Biochemist: Which surface does this nanobody cover on its target, a DUF2258 domain-containing protein from the TACK group?

Target: MPKEDETRDLERAEEYEQTIARATAIGKNKMELSTGLIIAARYADKLRRVALVAFSKMVPKDIIIRDISELNKQLYDVIVNQMKIDKLDVIRILVDAEYDEQNQKLVFSNVRIIRYLTEEQCSKKYEEVNKQLEEYKKKYEELSRQVEEFKEKIRQVEEALKALT

Starting nanobody: QVQLQESGGGLVQAGGSLRLSCAASGNLIVPFAMGWYRQAPGKERELVAGITSDGRANYADSVKGRFTISRDNAKNTVYLQMNSLKPEDTAVYYCAVSLNTYGLGRLQYDYWGQGTQVTVSS

This is the structural model for those sequences.
């Protein structure tokens, strides 16, 4: 009995603390929303909850839900298709949200998506980039040598032509 | 999700002017960056001009002083005013946008338009 109540209270405190700390006023009717560090698969639910807490006192709930849902669809394309973030990757999303009362919508801007890697993952990416760099260096050196060889052949042809005239 | 509609291309005589427009519709995100690229036949696509959401513009050296980029964040629309056009400006012009910033690194454009032809006759 006491452990169940304590666990529920801790979960609620954690939820409030995370949600409140994830929304910062940055202007009139404008908030910076953050997921904090999360598993990428969980970003949409987190942003919705943060937005509801941040805007519920000044924006109708159905507008918040509508517009956050559209944002999440657009973020899905960026996260999955463009950035190729794996669903289990650790990320943080920051976005500025402003209520446009005249048009009765949330306007989003300044989207920042940060992928966090383990030290091992960072080392593997560094090795991959280094390998590509060495391949490009090799190609550049080979091309430079070919250009110099071509220049020498041109000089030889020019000399041969002068000998004929 | 993000739909880019380009307009304003066409045929113009050298020394003339054109104004390209591109609206980013179907989304609620004010793009972090919007810009124009061009590709002439047989050449690689090159940056012409870009502009951030706070209005900072950058230009390719070949167009500085002749082209002006601007944007209207309320309409999510980017414009390219092209003056003193030259035959070498002939290309397909592509609108590009980025919805986000990847830290403090280089601007990366994630969405592309279909392109609009600009032809400058001599």

Structural biologist: It covers a helix and the neighbouring strand edge. With each chain numbered sequentially, rather than by an antibody scheme, CDR1 meets the target's E70, L71, Q74 and F108, while CDR3 meets its D77, Q82, M83 and V111. All structures and outcomes here are computed, with no experiment behind them.

Biochemist: The first step makes the binder replacements L28->V and D54->R. Is the variant predicted to lose affinity?

Structural biologist: Yes, so the starting design remains the current lead. L28, in CDR1, lies against the target's D67, E70 and F108, while D54, in CDR2, has no stable contact. The variant cannot be placed reliably, leaving the cause open.

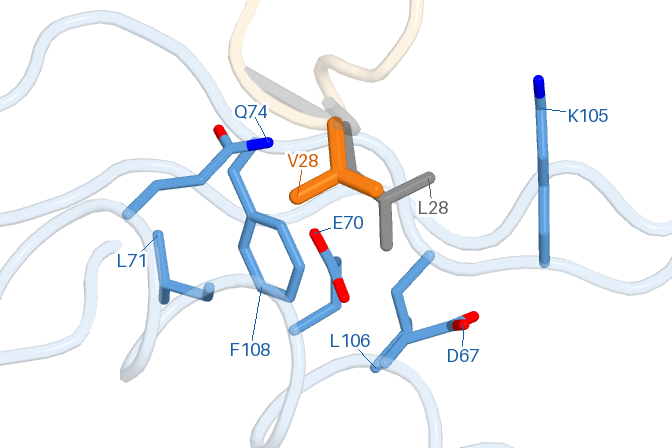
L28->V near target D67, E70 and F108, with the old side chain gray, the new one orange and target residues blue. The close-ups each come from a single predicted structure, whose polar contacts are dashed; the description keeps to bonds found in a majority of the models.

Biochemist: Would ordering N27->S with L28->V give me a better binder?

Structural biologist: Yes, a better one is predicted, and both carry forward. Binder N27 only grazes the target's Q74, whereas serine hydrogen-bonds to it. V28 trades target D67 for L71, a more natural hydrophobic partner, and keeps the backbone bond to F108. Binder Y111 loses its hydrogen bond to target Q82. Valine is evidently acceptable here, so the earlier setback may reflect R54 or the absence of S27.

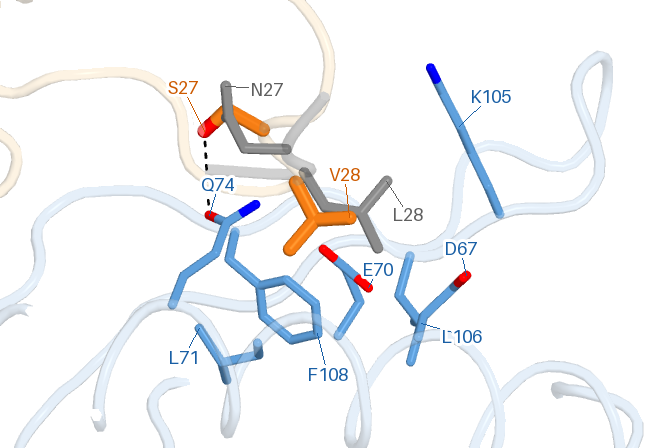
L28->V and N27->S near target E70, L71, Q74 and F108.

Biochemist: Predict the effect of V28->L with D110->I on complex formation.

Structural biologist: It is predicted to be disfavoured. Leucine swaps target L71 for D67 again. In CDR3, I110 gives up aspartate's contact with target Q82, and binder Y102 leaves target M83. Isoleucine may suit that polar neighbour poorly, though either replacement could be responsible.

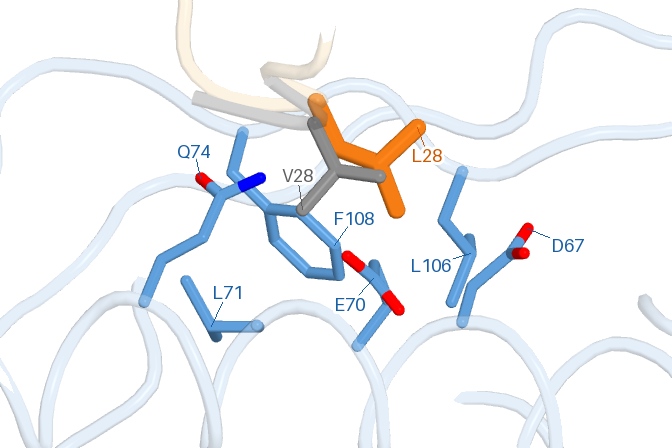
V28->L near target D67, E70, L71 and F108.

Biochemist: Is Y102->Q expected to lose affinity?

Structural biologist: No, predicted affinity is about the same, and the current lead keeps tyrosine. This CDR3 side chain moves from the target's M83 to its R112, I113 and I114, while binder T101 picks up target N110. The new contacts seem to offset the lost one.

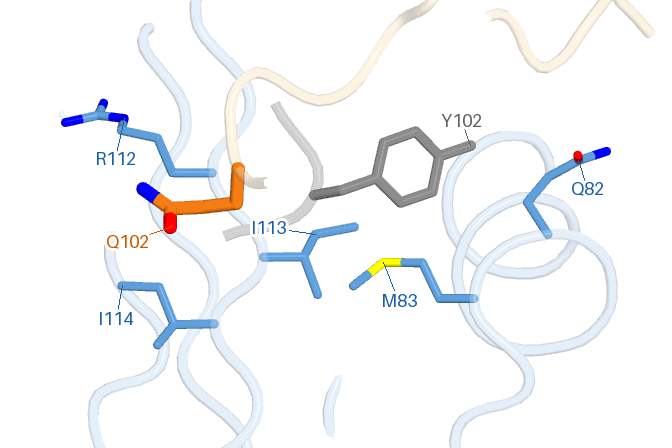
Y102->Q near target M83, R112, I113 and I114.

Biochemist: Would Y111->V be a better binder to order?

Structural biologist: No, it is predicted to be worse. The binder's Y111, in CDR3, rests against target D77 and hydrogen-bonds to it. Valine, short and without a hydroxyl, makes no lasting contact, which probably explains the loss.

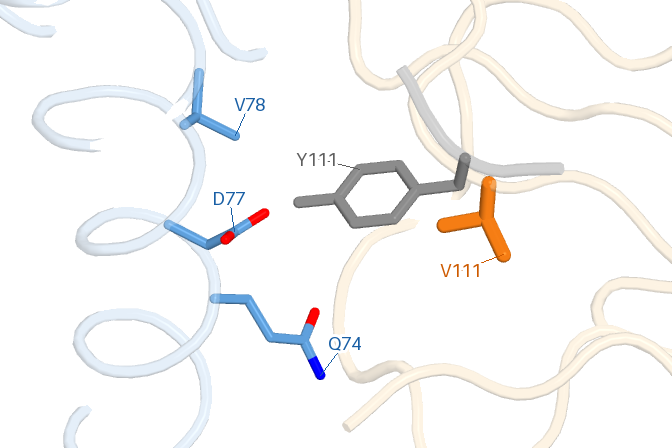
Y111->V near target Q74, D77 and V78.

Biochemist: What do L99->I and D110->Q do to complex formation?

Structural biologist: They are predicted to favour it, and both join the current lead. In CDR3, L99 only brushes the target's V78 and V111, while isoleucine, branching nearer the backbone, settles against V78. Q110 keeps the contact with target Q82 and sheds a negative charge. Binder Y111 also gains packing against target V78 and Q82. Closer hydrophobic fit is a plausible reason, but the credit belongs to the pair.

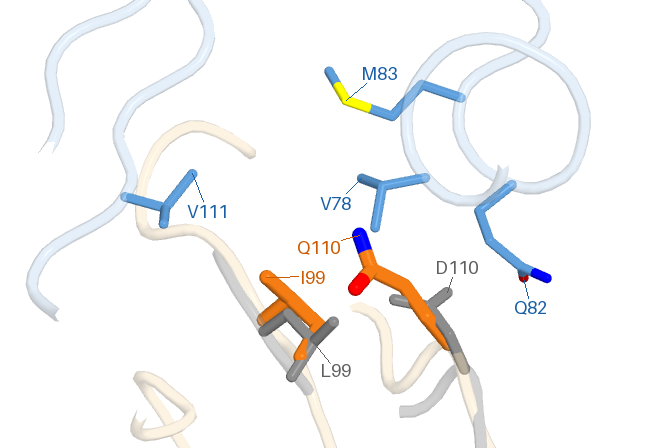
L99->I and D110->Q near target V78, Q82, M83 and V111.

Biochemist: Does V30->F with Y102->E lower predicted affinity?

Structural biologist: Yes, greatly, and no dependable pose emerges. Binder V30, in CDR1, pairs its backbone with target F108 and touches S109, while Y102 now only skims target M83, I113 and I114. A ring could crowd the backbone pairing, or glutamate could sit badly among those hydrophobic residues.

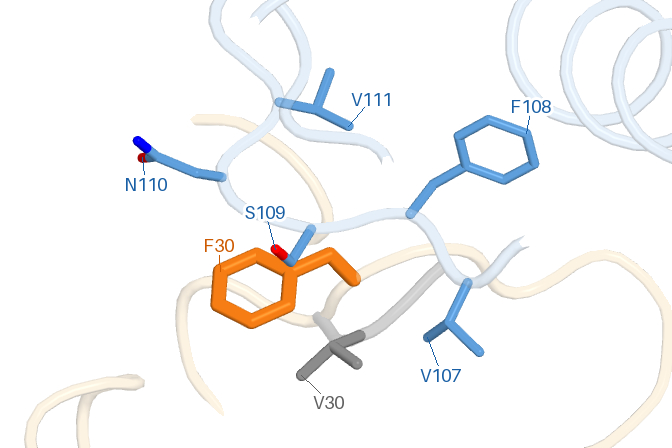
V30->F, overlaid on the earlier design's pose, near target F108 and S109.

Biochemist: Would ordering G26->L with I99->F get me a better binder?

Structural biologist: No, a far worse one is predicted, with no trustworthy placement. Binder G26, in CDR1, lightly touches target E70 and Q74, and I99 sits against target V78. Both replacements add bulk, and losing glycine also restricts the backbone, so either might spoil the fit.

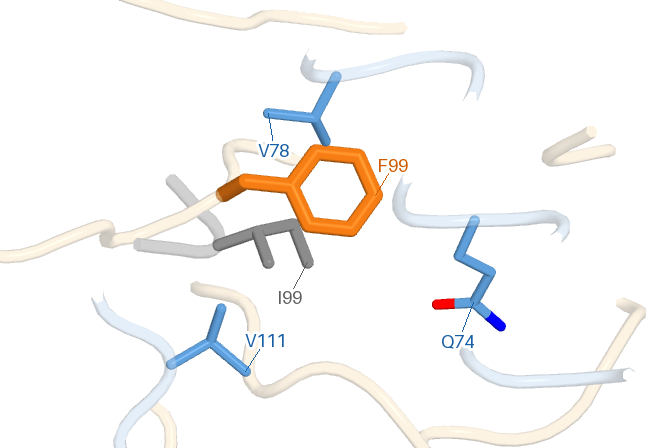
I99->F near target Q74, V78 and V111.

Biochemist: How does T101->E affect complex formation?

Structural biologist: It is predicted to be favoured, and E101 enters the current lead. Both threonine and glutamate hold CDR3 to target V111 through a backbone hydrogen bond. The changes lie elsewhere: binder I29 gains packing on target L75 and a backbone bond to Q74. Meanwhile, binder V28 loses target L71 and its backbone bond to F108, and binder Y111 stops packing against target D77. Glutamate shows no salt bridge to the target's nearby R112, so its own contacts don't explain the gain.

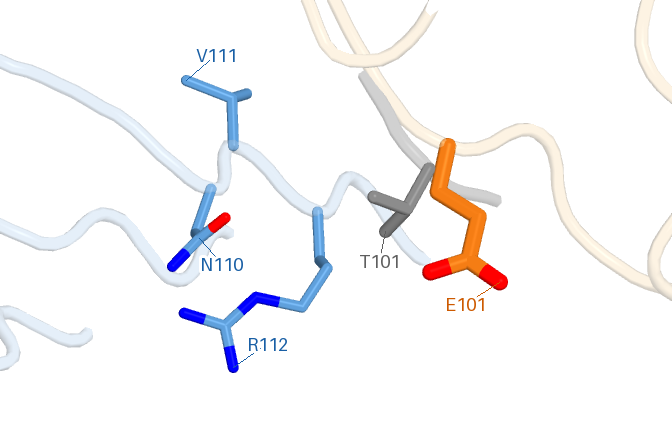
T101->E near target N110, V111 and R112.

Biochemist: Is affinity expected to fall with Q110->K and Y111->I?

Structural biologist: Yes, a large drop is predicted. Lysine hardly reaches target Q82, and isoleucine loses tyrosine's contacts with target D77 and Q82. Binder N100 leaves target V111, and CDR1 shifts back, with V28 regaining its former contacts and I29 losing its new ones. The damage fits the earlier loss of tyrosine, though lysine may contribute.

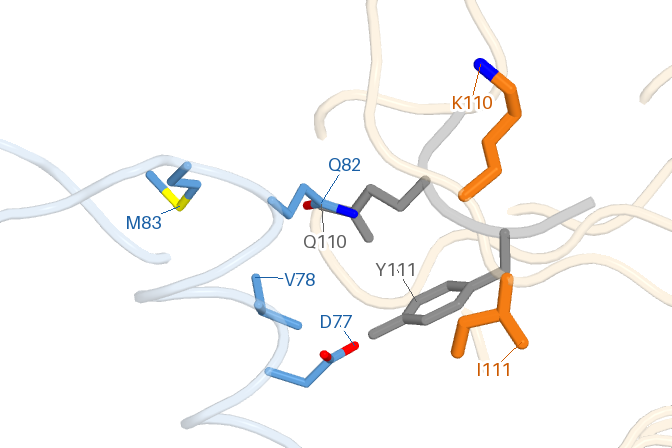
Y111->I and Q110->K near target D77, V78 and Q82.

Biochemist: Would S27->D with I29->V be a better binder to order?

Structural biologist: No, it is predicted to be far worse, and its position on the target is uncertain. Binder S27 hydrogen-bonds to target Q74, and I29 nestles among the target's L71, Q74, L75, F108 and V111. Valine may underfill that largely hydrophobic patch, while aspartate may bring unwelcome charge near target E70.

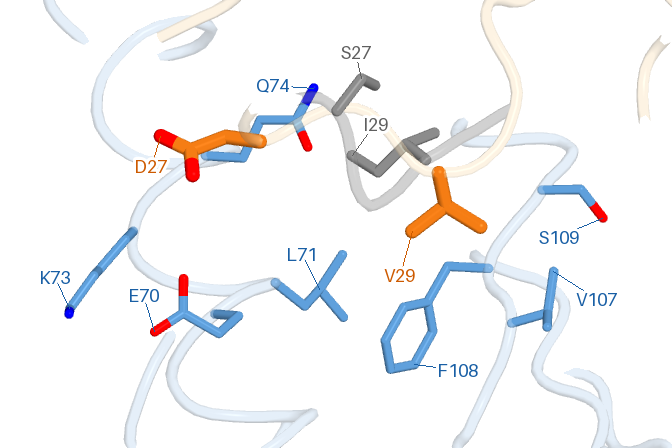
I29->V and S27->D, overlaid on the earlier design's pose, near target E70, L71, Q74 and F108.

Biochemist: Predict complex formation for S27->D with Y111->F.

Structural biologist: It is predicted to be strongly disfavoured, again without a reliable pose. Phenylalanine keeps the ring but lacks the hydroxyl that can bond to target D77. Since D27 also displaces the serine that bonds to target Q74, the hydroxyl's role isn't isolated.

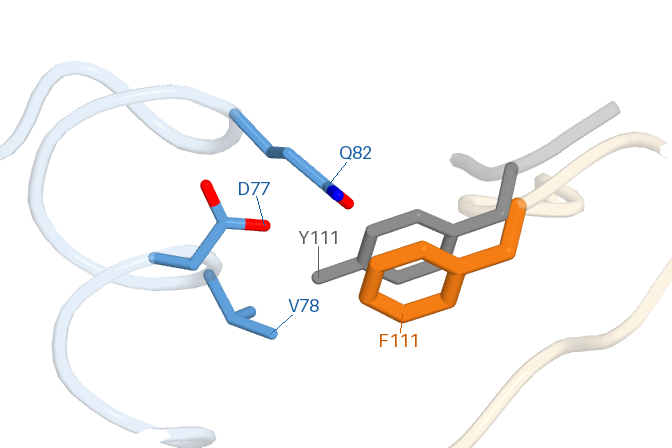
Y111->F near target D77, V78 and Q82.

Biochemist: Does V28->L with E101->M lose affinity in the model?

Structural biologist: Yes, predicted affinity falls. Leucine reaches target D67 and restores the backbone bond to F108. Methionine keeps the backbone bond to target V111 and adds packing against R112. Binder N100 trades packing on target V111 for a bond to the backbone of I113, and binder I29 loses target L75 and its bond to Q74. That loosening of I29 may outweigh the additions, though neither replacement can be singled out.

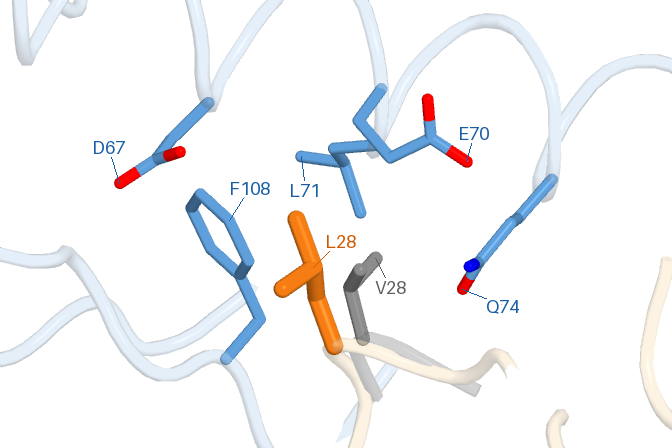
V28->L near target D67, E70, Q74 and F108.

Biochemist: Would ordering I29->L with Q110->Y improve on the current lead?

Structural biologist: No, it is predicted to bind far worse, and no convincing pose is found. Leucine matches isoleucine's size but branches differently, which could matter between the target's L71, L75 and F108. Tyrosine also puts a large ring where glutamine meets target Q82, so the cause is unresolved.

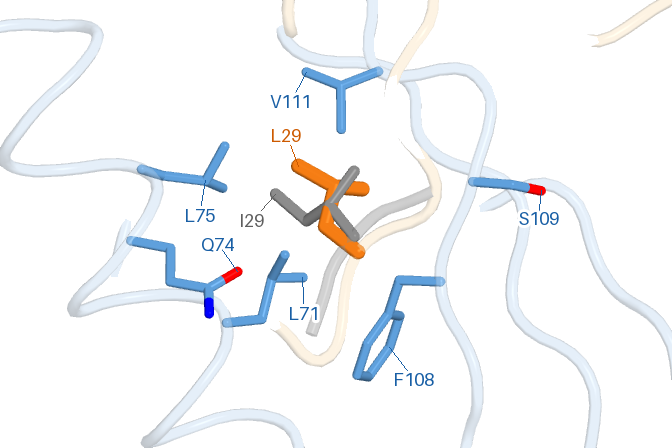
I29->L near target L71, L75, F108 and V111.

Biochemist: What is the effect of Y111->H on complex formation?

Structural biologist: It is predicted to be strongly disfavoured. Histidine only grazes target D77, losing tyrosine's hydrogen bond there and its packing on Q82. Binder N100 leaves target I113, and I29 again loses target L75 and its bond to Q74, although V28 regains its former contacts. A shorter polar ring apparently cannot cover tyrosine's reach.

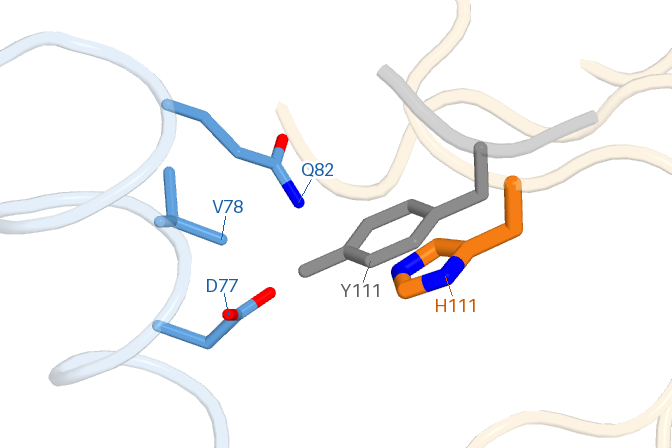
Y111->H near target D77, V78 and Q82.

Biochemist: Which design is best overall?

Structural biologist: The one carrying N27->S, L28->V, L99->I, T101->E and D110->Q. It is predicted to bind far better than the start, with a confidently modelled interface.

Final nanobody: QVQLQESGGGLVQAGGSLRLSCAASGSVIVPFAMGWYRQAPGKERELVAGITSDGRANYADSVKGRFTISRDNAKNTVYLQMNSLKPEDTAVYYCAVSINEYGLGRLQYQYWGQGTQVTVSS

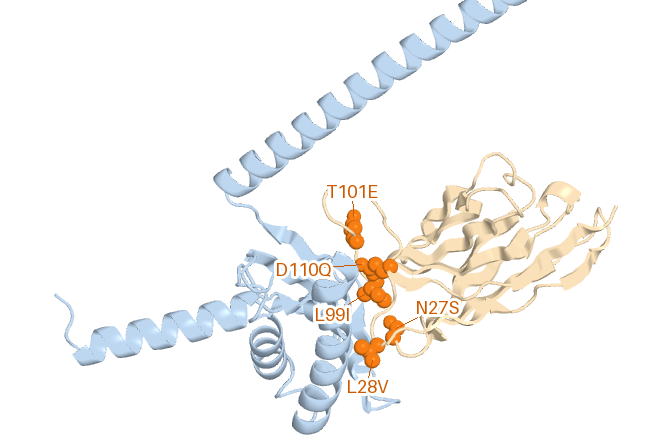
The final complex, with the target pale blue, the binder pale orange and side chains that differ from the start as orange spheres.

Biochemist: So what does this target want from a binder?

Structural biologist: In CDR1, the predictions favour a small hydrogen-bonding serine at 27 for target Q74, compact valine at 28, and isoleucine at 29 in the hydrophobic patch between helix and strand. Binder positions 30 and 101 hold target F108 and V111 through their backbones, with glutamate preferred at 101 for unclear reasons.

In CDR3, they also favour isoleucine at 99 against target V78, glutamine at 110 beside target Q82, and, most clearly, tyrosine at 111 reaching target D77. Binder position 102 accepts tyrosine or glutamine.

They argue against replacing the binder's Y111. Aspartate at 27, a reshaped side chain at 29, and added bulk at 26, 30, 99 or 110 also look risky, though that evidence comes only from paired replacements.